The target is a thioesterase family protein from Bacteroidota.

Target sequence: MQRNRIQFTKPFQFEMQIPVRISDINYGGHVGNDSILSILHECRLNWLKQWNYTEMNAAGVGLIMADSAIQYRAEAFHGDILRAQLYVDEIGPMMFNIFYKLSAMRDAQPIDIVYARTCMVCFDYQQRTKTEIPVQLLEKLTK

Starting nanobody, numbered sequentially rather than by an antibody scheme: DVQLQASGGGSVQAGGSLRLSCVASQNKTTLKLVGWYRQVPGSQRERVALIFKDIYLYAGSVEGRFTISRDNAKNSIYLQMNNLKPEDSAVYYCRALNDDDYWGQGTQVTVSS

Backbone model:
Amino acid sequence: MQRNRIQFTKPFQFEMQIPVRISDINYGGHVGNDSILSILHECRLNWLKQWNYTEMNAAGVGLIMADSAIQYRAEAFHGDILRAQLYVDEIGPMMFNIFYKLSAMRDAQPIDIVYARTCMVCFDYQQRTKTEIPVQLLEKLTK
Amino acid sequence: DVQLQASGGGSVQAGGSLRLSCVASQNKTTLKLVGWYRQVPGSQRERVALIFKDIYLYAGSVEGRFTISRDNAKNSIYLQMNNLKPEDSAVYYCRALNDDDYWGQGTQVTVSS
């Protein structure tokens, strides 16, 4: 069976460059699968930082990653500088999805490394429950 | 200033339908966020449905049964409530937000089993 493919349907809202660190490299000499999640996390944190938000406090709520989907397009290596791009879509009353693309320049050509999606859930840490997206957060998600 | 006038509440048996309306007094103001909330005596007001830009959000308890809509030309907000249950009984308040936060006076919905 062919895998479901992540497709990008909206312009990216945020981007940054993330150099591949030696700690990202697995024994096989390329960026490991677990390191991809950490790289996506770095991108997401810097995106939130634009508004002085953290995952513990984004407009008064926490953000928890409920699930992820990652499609590996090509390997990345130490020395690569990854262009990390994201946008928000599929917004529900207590959650939203973030779509990511990681790419690098290889032989003067852009090459896609990873397509990804993370589901982020608004969370009230004091009550330890899911909670509704605050209006202030919704304003930022839809810029 | 915007004043919101809610109407359309009433009594209905379980399984029935009601349509709530909310008219804003100021026709020239574009409402950025509009919604419906409900409150049972002794409880906090809870969000039922919300329109923000082109995004429609519903509380899980009403999804698939309630539909929020707006008519910007009439500065009106609607809540179509289908397959009503006794737990939907509450005072329903419309809300509008632009630079300020406006609330309607409420309209009572009572659903008998």
């Amino acid at each position: 069976m062919q895998r479901n493919r992540i497709q990008f349907t909206k312009p990216f809202q945020f981007e940054m460059q993330i150099p591949v660190r030696i700690s990202d490299i697995n024994y096989g000499g390329h960026v490991g699968n677990d390191s991809i999640l950490s790289i996506l996390h770095e991108c997401r944190l810097n995106w939130l930082k634009q508004w002085n938000y953290t995952e513990m406090n984004a407009a008064g709520v926490g953000l928890i990653m409920a699930d992820s989907a990652i499609q590996y397009r090509a390997e990345a290596f130490h020395g690569d500088i990854l262009r990390a791009q994201l946008y928000v879509d599929e917004i529900g009353p207590m959650m939203f999805n973030i779509f990511y693309k990681l790419s690098a320049m290889r032989d003067a050509q852009p090459i896609d490394i990873v397509y990804a999606r993370t589901c982020m859930v608004c969370f009230d840490y004091q009550q330890r429950t899911k909670t509704e997206i605050p209006v202030q957060l919704l304003e930022k998600l839809t810029k | 200033d915007v004043q919101l006038q809610a109407s359309g509440g009433g009594s209905v048996q379980a399984g029935g339908s009601l349509r709530l309306s909310c008219v804003a007094s100021q026709n020239k103001t574009t409402l950025k966020l509009v919604g419906w909330y409900r409150q049972v005596p002794g409880s906090q007001r809870e969000r039922v449905a919300l329109i923000f830009k082109d995004i429609y959000l519903y509380a899980g308890s009403v999804e698939g049964r309630f539909t929020i809509s707006r008519d910007n030309a009439k500065n009106s907000i609607y809540l179509q409530m289908n397959n009503l249950k006794p737990e939907d009984s509450a005072v329903y308040y419309c809300r509008a937000l632009n630079d300020d936060d406006y609330w309607g006076q409420g309209t009572q919905v009572t659903v008998s089993s």

Every structure and change in binding here comes from computation, not measurement.

Up, down, or flat: binding after the nanobody substitutions L33->W/Y58->L?

Prediction: Down. In CDR1, tryptophan keeps leucine's contact with target V135 and also reaches E139, while CDR2 position 58 only grazes target P93 either way. Binder K53 loses a hydrogen bond to target T142, which may contribute, but neither substitution can be blamed alone. The starting sequence remains the working design.

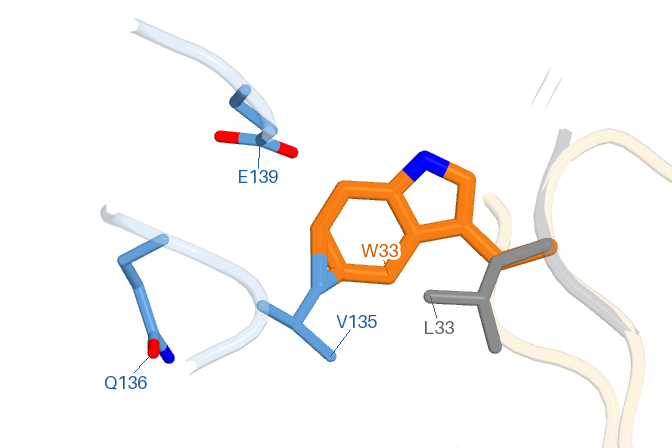
L33->W beside target V135, Q136 and E139, with the old side chain gray, the new one orange and target residues blue. Dashes in these pictures mark polar contacts in a single prediction; only those that persist from model to model count as bonds in the text.

Does the L33->Q/F52->Y mutant show enhanced affinity over the working design?

Prediction: No, greatly diminished. Binder L33 lies against target V135, and F52 in CDR2 against target L138, E139 and T142. The mutant cannot be placed reliably, so its contacts are unknown. Added polarity may suit this partly hydrophobic helix poorly.

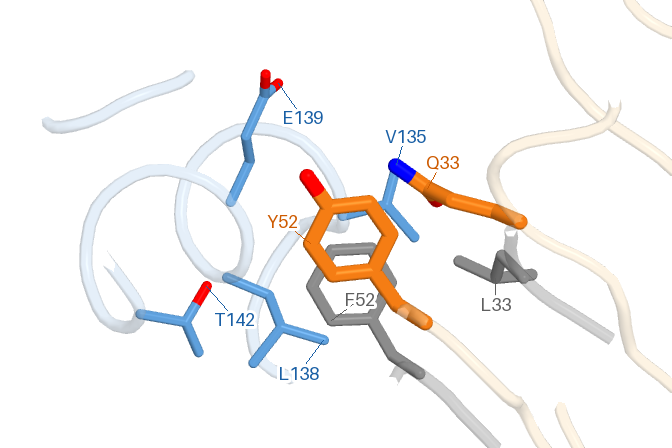
F52->Y and L33->Q with target V135, L138, E139 and T142.

Does F52->L/L97->I do anything to binding at all?

Prediction: Yes, it strengthens it. Binder L52 keeps target L138 and T142 but releases E139, and CDR3 position 97 stays at the fringe of the interface. Binder L57 gains contact with target L138, although K53 loses a hydrogen bond to target T142. Removing the ring may let CDR2 fit better, but its effect is not isolated. Both substitutions enter the working design.

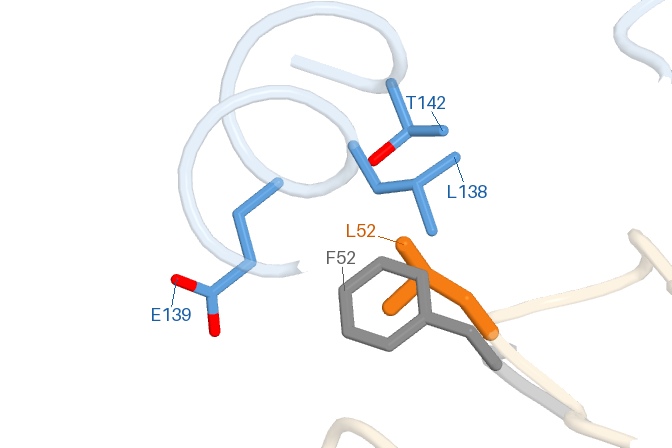
F52->L with target L138, E139 and T142.

Is binding up, down, or flat after L33->A/L57->F?

Prediction: Sharply down. Binder A33 hardly reaches target V135. In CDR2, F57 retains target L138 but gives up leucine's contacts with target I91 and G92. Binder L52 and K53 also lose their hold on target T142. New contacts, from binder L50 to target V135 and binder L52 to target E139, apparently cannot compensate.

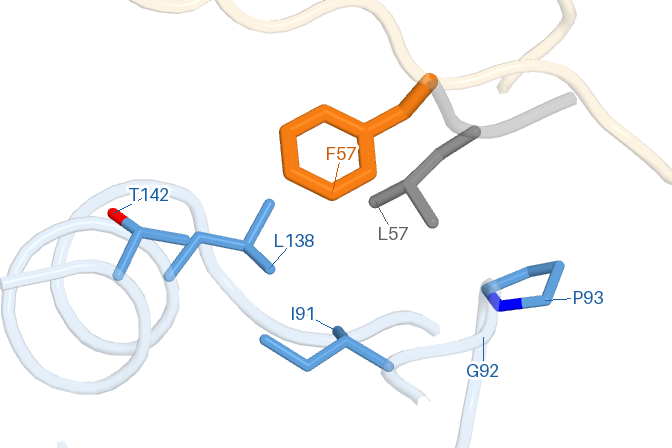
L57->F with target I91, G92, P93, L138 and T142.

Is affinity enhanced over the working design with K53->E/I55->K?

Prediction: No, greatly diminished. In CDR2, K53 hydrogen-bonds to the backbone of target T142, and I55 rests on target I91. The mutant has no dependable bound model. Reversing one charge and adding another at a hydrophobic contact could each be costly.

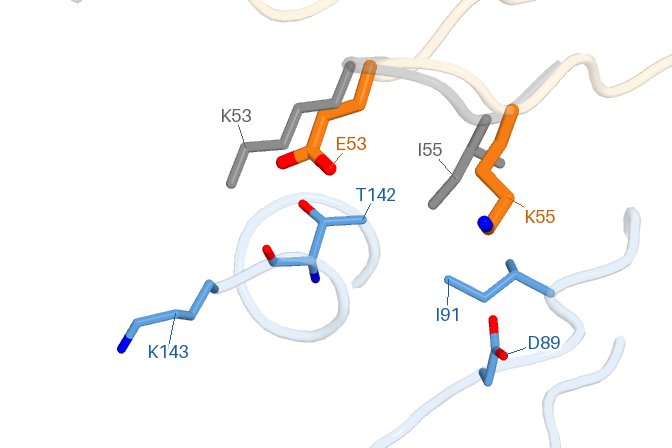
I55->K and K53->E with target D89, I91, T142 and K143.

Does L33->F/I55->Y change binding at all?

Prediction: Yes, it weakens it severely. Binder F33 still meets target V135, while Y55 keeps target I91, adds T142 and hydrogen-bonds to target K10. These contacts do not explain the loss.

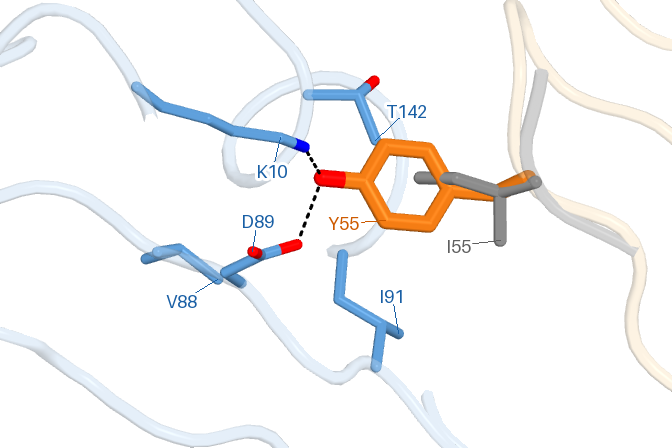
I55->Y with target K10, V88, D89, I91 and T142.

Up, down, or flat: binding after L33->V/R95->D?

Prediction: Far down. Target V135 has binder L33 against it and R95 of CDR3 just within reach. No trustworthy arrangement emerges for the mutant, so the shorter side chain, the charge reversal or both could be responsible.

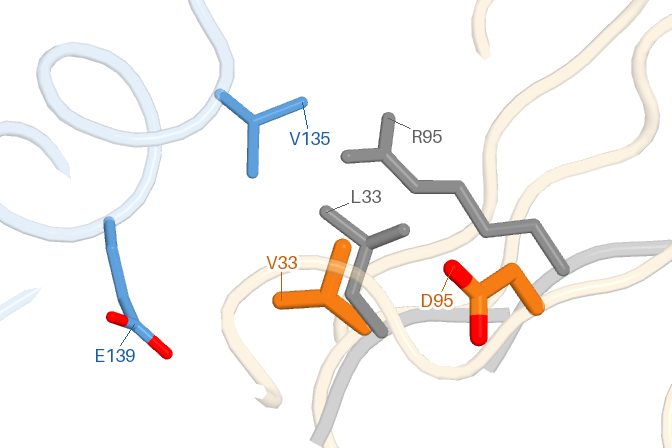
L33->V and R95->D with target V135 and E139.

Does the K28->N mutant have enhanced affinity over the working design?

Prediction: No, comparable. Neither lysine nor asparagine at this CDR1 position makes lasting contact with the target, which probably explains why removing the charge matters little. The working design keeps K28.

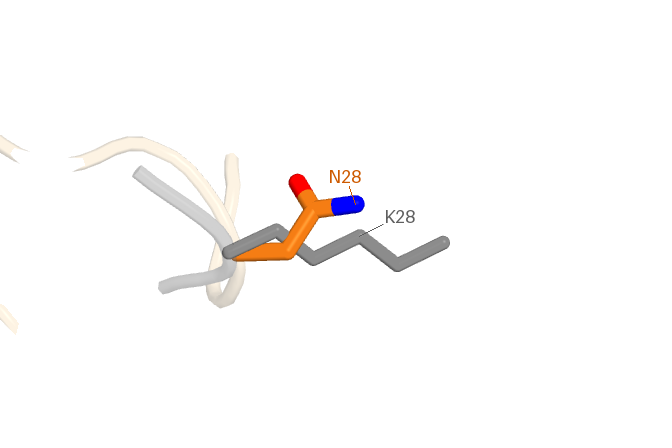
K28->N, with no target residue near enough to draw.

Does I97->Y have any effect on binding?

Prediction: Yes, it strengthens it. Isoleucine only brushes target V135 and E139, whereas tyrosine settles against V135, as does binder R95. The larger side chain plausibly covers this hydrophobic spot better, outweighing a new approach between the negative charges of binder D99 and target E139. Y97 is carried forward.

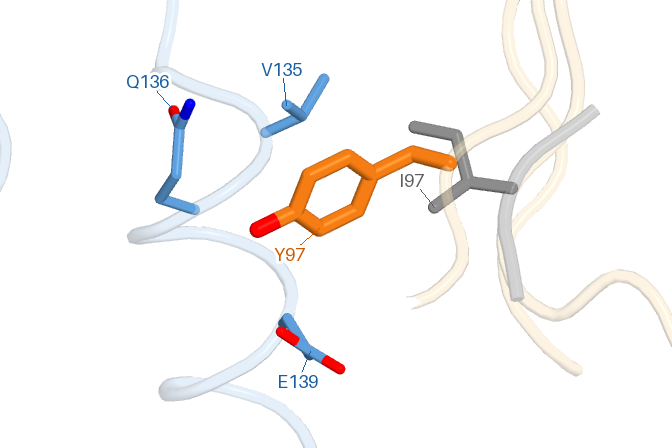
I97->Y with target V135, Q136 and E139.

Does binding go up, go down, or stay flat with L31->F/Y56->R?

Prediction: Down. Neither CDR1 position 31 nor CDR2 position 56 touches the target consistently, before or after. Direct contacts offer no explanation, though a change in loop shape is possible.

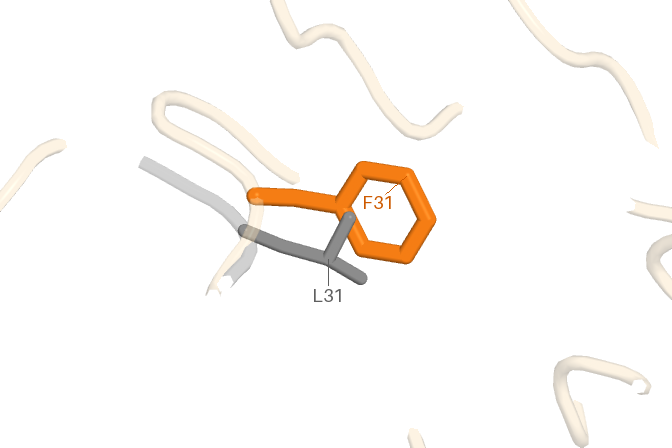
L31->F, with no target residue close enough to show.

Does L57->V enhance affinity over the working design?

Prediction: No, it greatly diminishes it. Binder L57 spans target G92 in a loop and L138 in the helix, while valine meets only target P93. Being shorter and branched nearer the backbone, valine probably cannot bridge those surfaces.

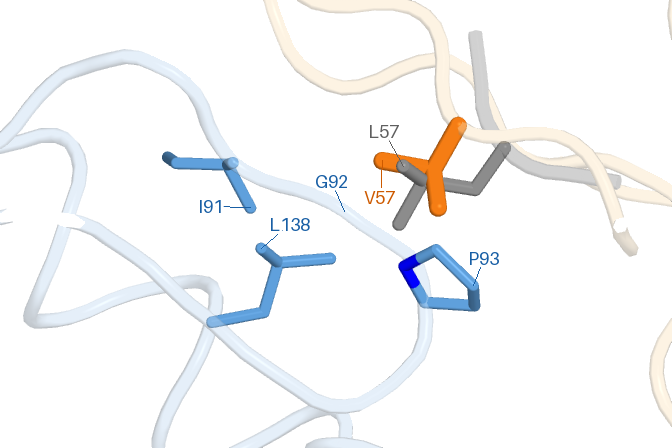
L57->V with target I91, G92, P93 and L138.

Does L50->F/Y97->H do anything to binding?

Prediction: Yes, it weakens it greatly. L50 in CDR2 skims target V135 and L138, and binder Y97 covers target V135. How the mutant would sit is uncertain. Phenylalanine might crowd the interface, or the smaller, more polar histidine might cover the valine less well.

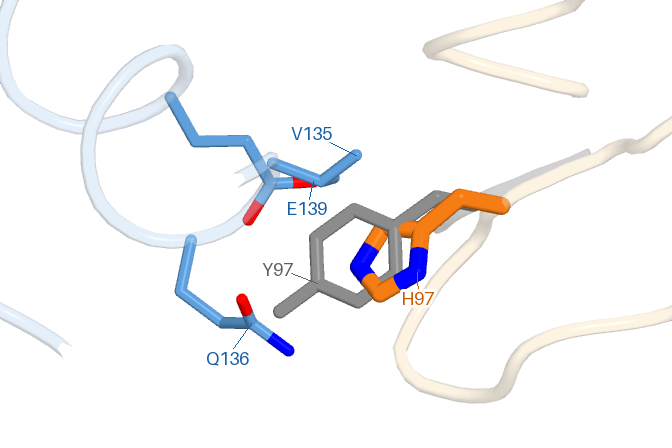
Y97->H with target V135, Q136 and E139.

Up, down, or flat: binding after L50->V/L52->S?

Prediction: Flat. Binder position 50 loses its faint touch on target V135. Binder S52 preserves leucine's contacts with target L138 and T142, and hydrogen-bonds to the latter. Binder K53 and I55 now lean on that threonine, but K53 loses its bond to the backbone. Gains and losses may cancel, and the working design is unchanged.

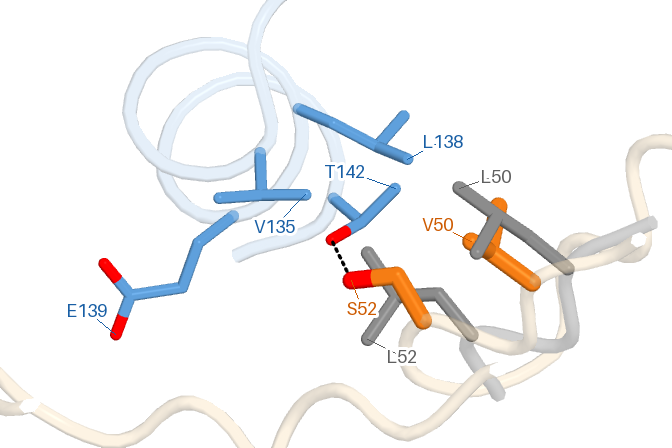
L52->S and L50->V with target V135, L138, E139 and T142.

Does the L52->K/K53->T mutant show enhanced affinity over the working design?

Prediction: No, comparable. Binder K52 keeps target L138 and T142, adding a salt bridge to E139 and a hydrogen bond to T142. However, binder T53 disengages, and binder L57 loses target L138. The new polar contacts may simply offset those losses. Neither substitution is kept.

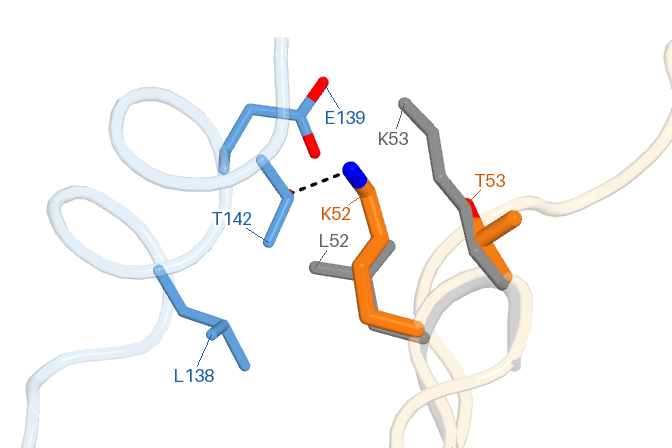
L52->K and K53->T with target L138, E139 and T142.

Does L52->Y alter binding at all?

Prediction: Yes, it weakens it sharply. Tyrosine touches target E139 as well as L138 and T142, but binder L57 loses target L138 and binder Y97 loses target V135. A rigid ring here may displace other parts of the interface, consistent with the earlier gain when phenylalanine is replaced.

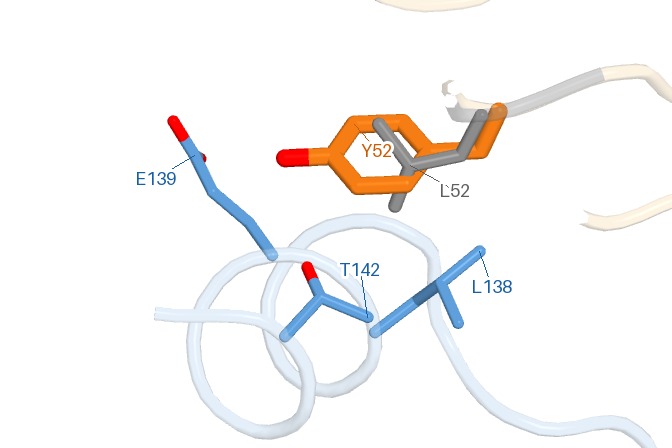
L52->Y with target L138, E139 and T142.

Is binding up, down, or flat after L33->I?

Prediction: Up. Where leucine meets only target V135, isoleucine also lies against L138 and E139, and binder K32 now presses on target E139. The two side chains match in size and are both hydrophobic, so isoleucine's branching probably fits the helix better. I33 is kept.

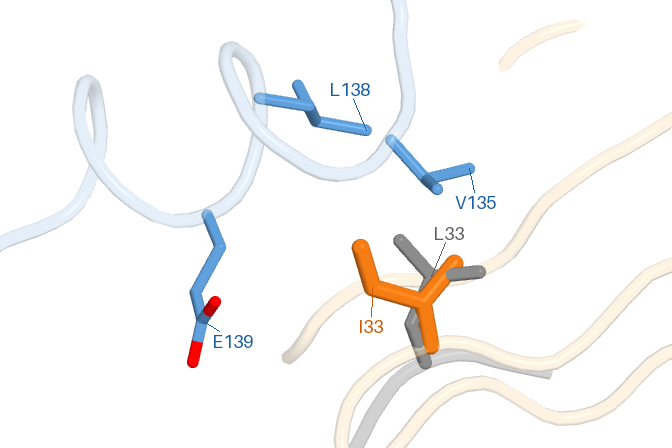
L33->I with target V135, L138 and E139.

The best design overall carries L33->I/F52->L/L97->Y. It is predicted to bind far better than the starting nanobody, and its interface is modelled with confidence.

Final sequence: DVQLQASGGGSVQAGGSLRLSCVASQNKTTLKIVGWYRQVPGSQRERVALILKDIYLYAGSVEGRFTISRDNAKNSIYLQMNNLKPEDSAVYYCRAYNDDDYWGQGTQVTVSS

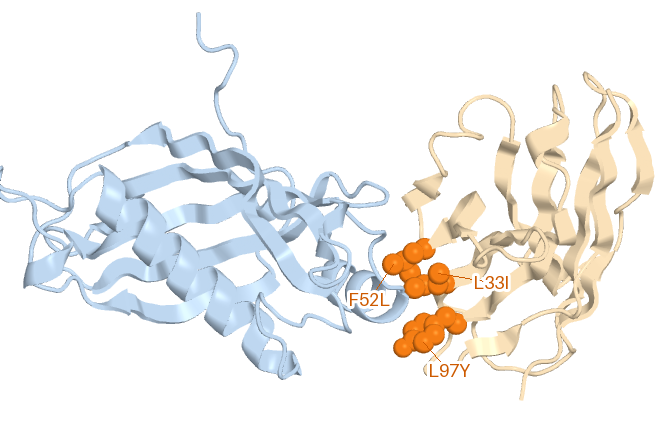
The whole final complex, with the target pale blue, the binder pale orange and side chains that differ from the start as orange spheres.

Against this target, the predictions favor well-fitted hydrophobic contact along the helix bearing V135, L138, E139 and T142. On the binder, that means isoleucine at 33 and tyrosine at 97, joined by R95 around target V135. Binder position 57 favors leucine, which links target L138 to the loop at G92 and P93. Leucine also suits binder position 52, though serine and lysine are tolerated in the pairs tried.

Polar contacts border this patch. Binder K32 forms a salt bridge with target E139, and framework R47 forms one with target E132 while hydrogen-bonding to the backbone of target I133. Neither is tested by substitution. Binder K53 bonds to the backbone of target T142, a contact that seems replaceable when position 52 bonds to that threonine instead.

The predictions argue against an aromatic ring at binder position 52 or a shortening to valine at 57. With less certainty, since the evidence comes from paired substitutions, they also disfavor aromatic, polar or smaller residues at 33 and charge reversals at 53 or 95. Extra contacts alone do not ensure better predicted binding, so each side chain is best judged by how the whole interface fits around it.